Fitting a nanobody to UPF0235 protein A3K49_06495

How does a binder hold a surface that is partly greasy and partly charged? This site on the bacterial UPF0235 protein A3K49_06495 sets a loop of alanine, proline and valine alongside glutamates, arginines and lysine. Nonpolar groups gain from being covered, while charged groups give up water at a cost that a partner must repay.

Target sequence: MRLTVRVVPNAKRERLLEEEGRVKIYLNAPPVEGAANEALIAFLAEHYQVKRNAVRIISGEKSRTKAVEIKGI

Starting nanobody: QVQLAESGGGLVQAGGSLRLSCAASGRTSSLNWEGWFRQAPGKERDFVAGIFLGSGRTYYADSVKGRFTITRDNYKNTLYLQMDSLKPEDTAVYYCKGSQRIPGTTEREAVWGQGTLVTVSS

All structures and outcomes here are computed predictions, untested by experiment. Each mutant carries swaps chosen by a script and is compared with the working design, the best so far. Residues are numbered sequentially along each chain, and CDR1 to CDR3 are the nanobody's variable loops.

Mutant 1. Q: Binder W33, in CDR1, lies against target N28, A29 and P30, while S99, in CDR3, hydrogen-bonds to N28. Does W33L/S99Y raise, lower or preserve binding? A: It lowers predicted binding sharply, leaving no reliable bound arrangement. Leucine may cover too little of the loop, or tyrosine may crowd it, but the effects cannot be separated.

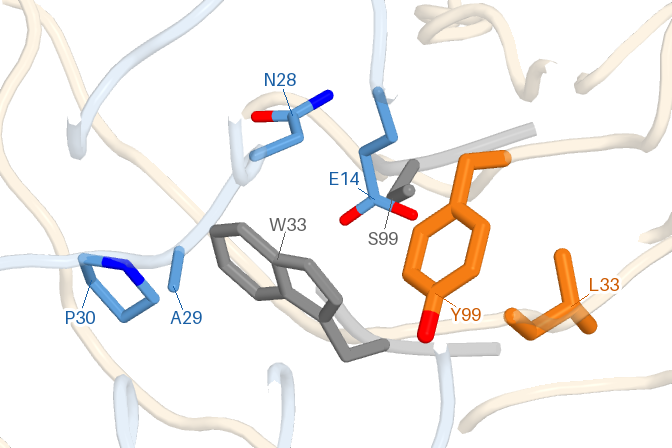
W33L/S99Y near target E14, N28, A29 and P30, with old side chains gray, new ones orange and target residues blue. These views use one predicted model apiece and draw its polar contacts as dashes; the description keeps to bonds found in a majority of the models.

Mutant 2. Q: Binder Y59, in CDR2, touches target G34 and A35 and hydrogen-bonds to E38 and the G34 backbone. Would Y59F/S99V, which also replaces the serine bonded to target N28, tighten or loosen the grip? A: Tighten it, in the prediction, and both swaps are kept. F59 rests against target V32, G34, A35 and E38, while V99 only grazes N28. Binder W33 takes over from binder K97 in bonding to the N28 backbone, and binder A110 loses its backbone bond to target K12. Better nonpolar packing may outweigh the lost bonds, though neither swap can be credited alone.

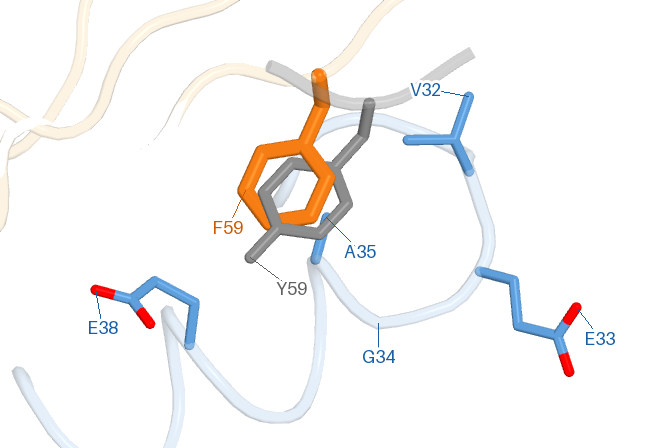
Y59F beside target V32, G34, A35 and E38.

Mutant 3. Q: Binder N32, in CDR1, just brushes target E14 and A42. What does N32F do to binding? A: It is predicted to impair it. The ring reaches target A39 and A42, but binder F59 loses contact with target E38. Added bulk here may disturb the neighboring fit.

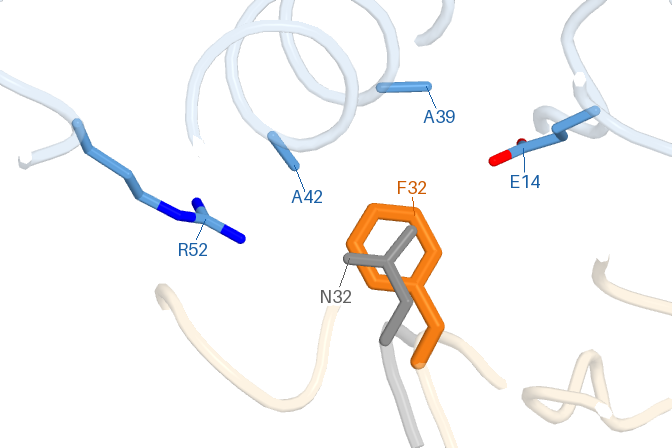
N32F with target E14, A39, A42 and R52.

Mutant 4. Q: Binder I102, in CDR3, leans on target R13. What happens to binding in the I102P mutant? A: It likely goes down. Proline makes no lasting target contact, although binder V99 settles against target N28. Isoleucine probably offers the arginine's hydrocarbon stretch a surface that proline cannot.

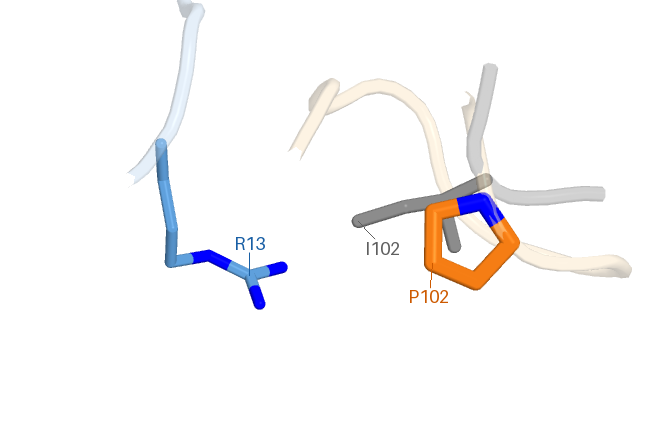
I102P beside target R13.

Mutant 5. Q: Binder W33 now covers target N28 through P30 and bonds to the N28 backbone, while S55, in CDR2, hydrogen-bonds to target E38. Does W33I/S55A raise, lower or preserve binding? A: It lowers modelled binding greatly, and the nanobody cannot be placed with confidence. The broad indole ring and both side chains' hydrogen-bond donors are gone, so either swap could be responsible.

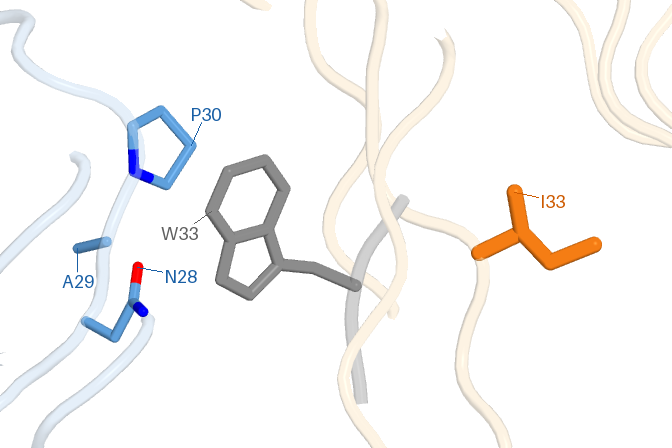
W33I laid onto the earlier design's pose, with target N28, A29 and P30.

Mutant 6. Q: Binder F52, in CDR2, spans target P30 in the loop and E38 and A39 in the helix. What does F52I do to binding? A: It severely impairs predicted binding. Isoleucine retains only P30. Being greasy is apparently not enough without the ring's reach from loop to helix.

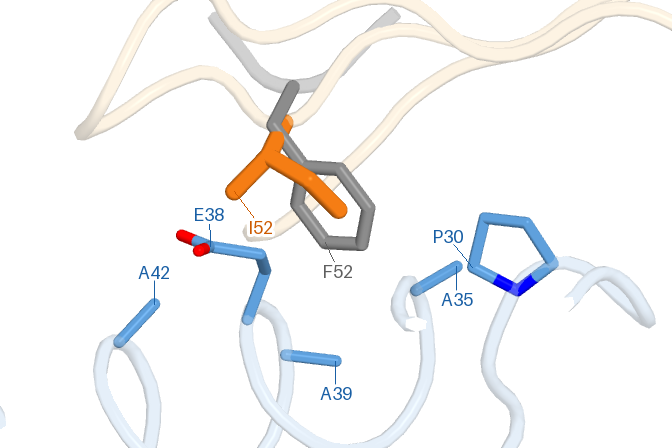
F52I among target P30, A35, E38, A39 and A42.

Mutant 7. Q: Binder Q100, in CDR3, has no persistent contact with the target. Would Q100A tighten or loosen the grip? A: Tighten it greatly, by prediction, and the swap joins the working design. Alanine has no persistent contact either, so the contacts do not explain the gain. An effect on the shape of CDR3 is one possibility.

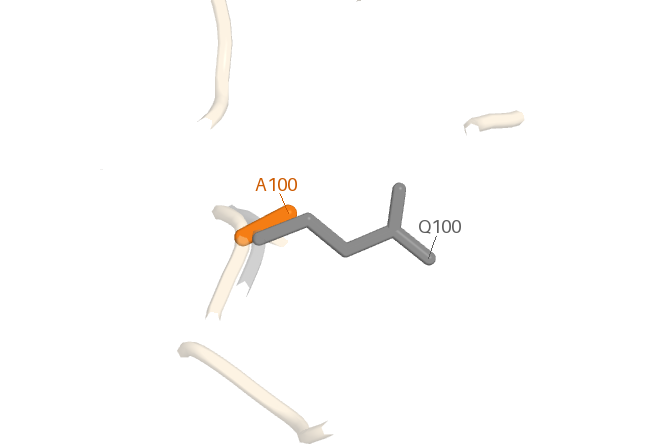
Q100A, with no target residue near enough to draw.

Mutant 8. Q: Binder R57, in CDR2, lies against target E38 and forms a salt bridge with it. What happens to binding with R57L? A: It is expected to go down. Leucine still touches E38 but cannot pair with its charge, which suggests that the salt bridge matters.

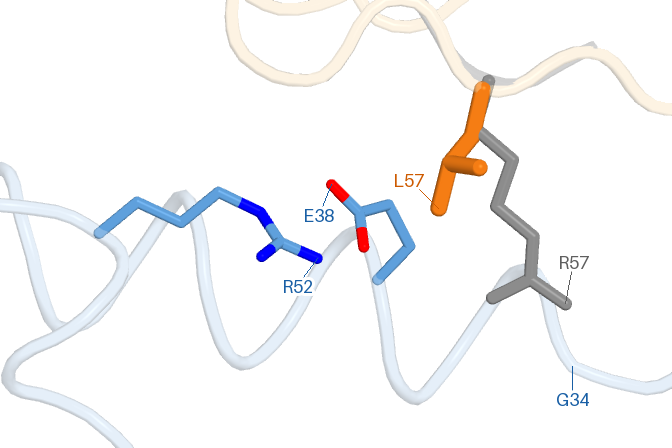
R57L with target G34, E38 and R52.

Mutant 9. Q: Binder R108, in CDR3, lies along target E14, pairs with it backbone to backbone, forms salt bridges with E14 and E46, and hydrogen-bonds to the A42 backbone. Does R108K raise, lower or preserve binding? A: It lowers computed binding steeply. Lysine keeps everything except the A42 bond. Charge alone seems insufficient, since arginine's flat, branched tip can donate hydrogen bonds across a wider span.

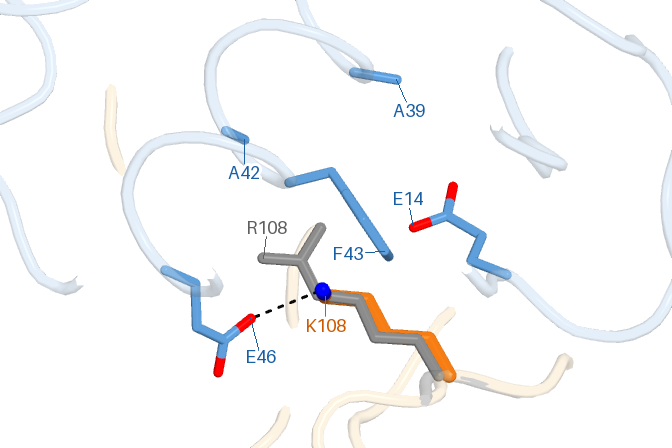
R108K among target E14, A42, F43 and E46.

Mutant 10. Q: Binder S55 offers its hydroxyl to target E38. What does S55G do to binding? A: It strongly impairs predicted binding. The hydrogen bond vanishes, and new contacts from binder R101 and T106 to target E46 and H47, respectively, do not compensate. The missing hydroxyl is the likely cause, though glycine may also make CDR2 floppier.

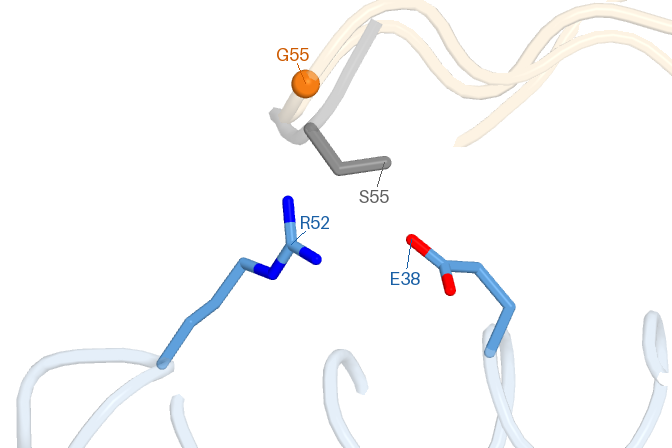
S55G near target E38 and R52.

Mutant 11. Q: Binder F52 covers target P30, E38 and A39, while E107, in CDR3, forms a salt bridge with target R13 and touches R15. Would F52S/E107Q tighten or loosen the grip? A: Loosen it drastically, in the prediction, with no dependable complex emerging. Given F52I, losing the ring may be enough, so the cost of neutralizing E107 stays unknown.

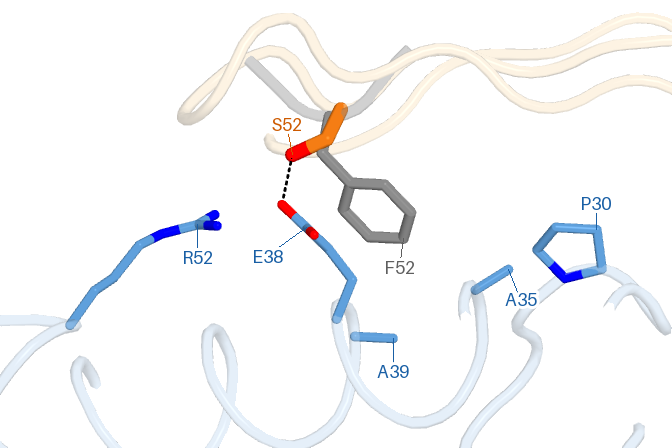
F52S with target P30, A35, E38 and A39.

Mutant 12. Q: In the binder's CDR3, R101 forms a salt bridge with target E46, and E109 skims target K12 and R13. What happens to binding with R101Y/E109T? A: It is predicted to fall a long way. Y101 hydrogen-bonds to E46 and T109 to the K12 backbone, but binder R108 loses its bond to target A42. That loss and the missing salt bridge are plausible causes, though neither swap is isolated.

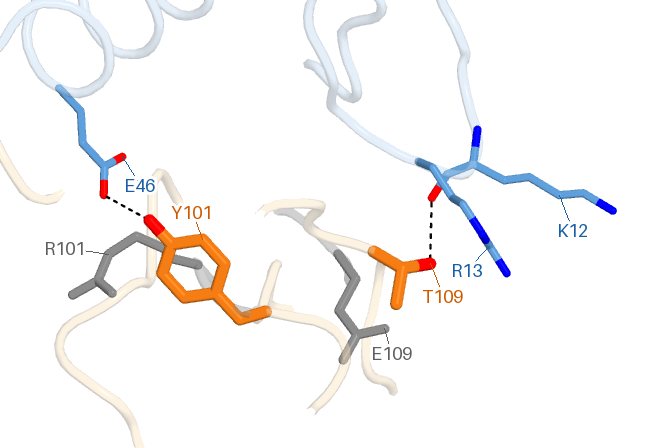
R101Y/E109T with target K12, R13 and E46.

Mutant 13. Q: Binder N32 still makes only glancing contact with target E14 and A42. Does N32S raise, lower or preserve binding? A: It raises predicted binding and is carried forward. Serine has no regular target contact, but binder R101 now nestles against target E46, and binder T106 against target H47. Together with N32F, this suggests that a small side chain here leaves the interface room to settle.

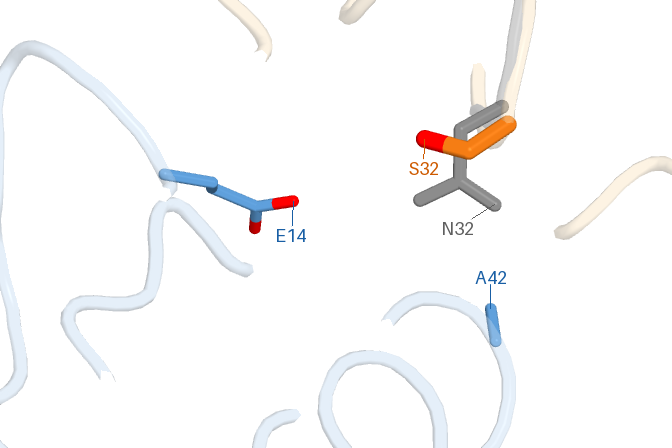
N32S near target E14 and A42.

Mutant 14. Q: Binder R108 retains its links to target E14, A42 and E46 and now also touches target F43. What does R108Y do to binding? A: It badly impairs modelled binding. Tyrosine keeps the E14 backbone bond and touches E14 and F43, but the salt bridges and A42 bond disappear, as does binder R101's packing against E46. A neutral ring appears poorly suited to a spot between glutamates.

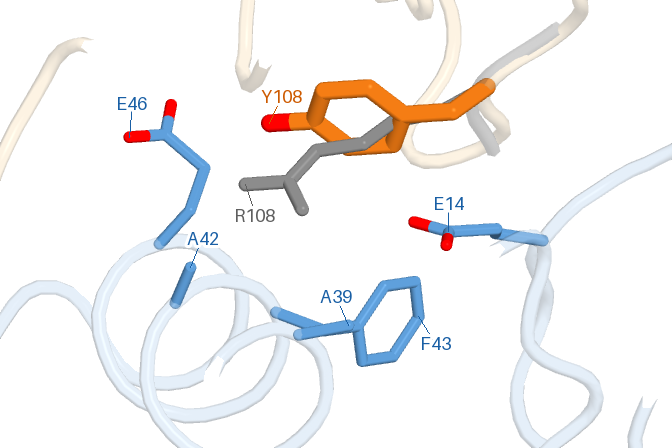
R108Y among target E14, A42, F43 and E46.

Mutant 15. Q: Binder I102 still rests on target R13. Would I102A tighten or loosen the grip? A: Loosen it, the prediction says. The R13 contact goes, along with that between binder T106 and target H47. Like proline, alanine probably lacks the reach.

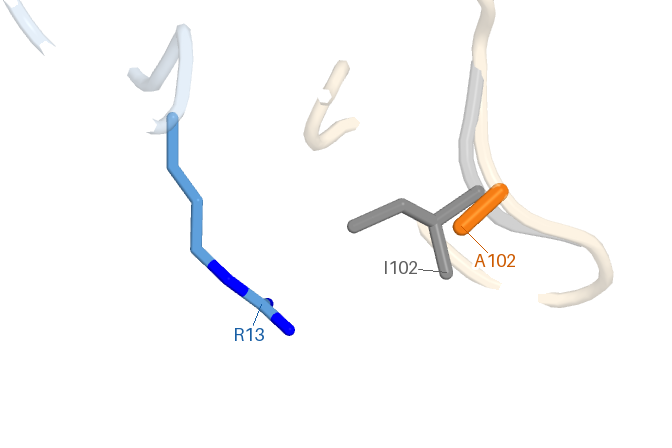
I102A beside target R13.

Mutant 16. Q: Binder E109 only grazes target K12 and R13. What happens to binding with E109K? A: It likely stays about level, and the swap is not kept. Lysine grazes the same residues, while binder T106 slips off target H47. Position 109 may be exposed enough to water that reversing its charge matters little.

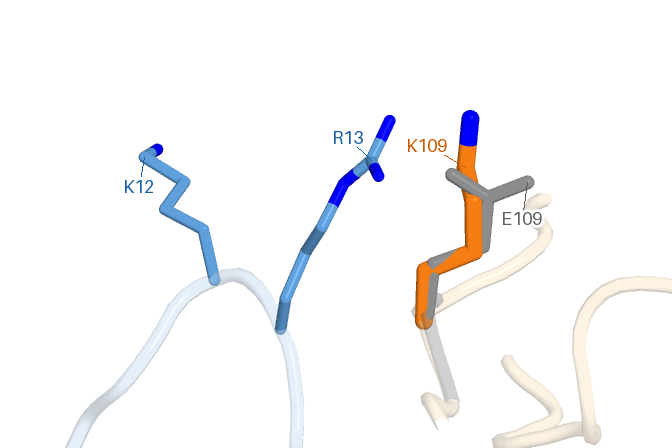
E109K near target K12 and R13.

The best design overall is mutant 13, which carries N32S/Y59F/S99V/Q100A. It is predicted to bind far better than the start, with a confidently modelled interface.

Final sequence: QVQLAESGGGLVQAGGSLRLSCAASGRTSSLSWEGWFRQAPGKERDFVAGIFLGSGRTFYADSVKGRFTITRDNYKNTLYLQMDSLKPEDTAVYYCKGVARIPGTTEREAVWGQGTLVTVSS

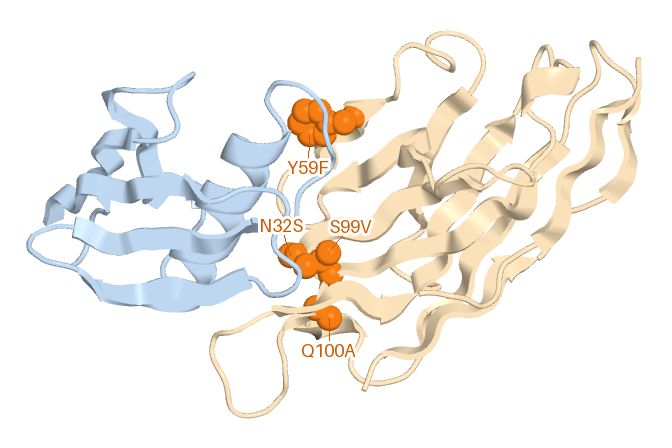
The final complex, with the target pale blue, the binder pale orange and side chains that differ from the start as orange spheres.

So what does this target want? The predictions favor aromatic cover over its proline-rich loop and adjoining helix, supplied by binder W33, F52, F59 and framework F47. Target E38 prefers both a hydroxyl at binder position 55 and a positive charge at 57. Arginine is favored at binder position 108, where it links target E14, E46 and the A42 backbone. Binder R101 also pairs with E46, while binder I102 and E107 give target R13 a nonpolar surface and a countercharge.

The predictions also favor small side chains at binder positions 32 and 100, and valine at 99 in company with F59. They argue against adding bulk at 32, removing the ring at 52, shortening 102 or stripping E38 of its polar partners, and against treating lysine as a stand-in for arginine at 108.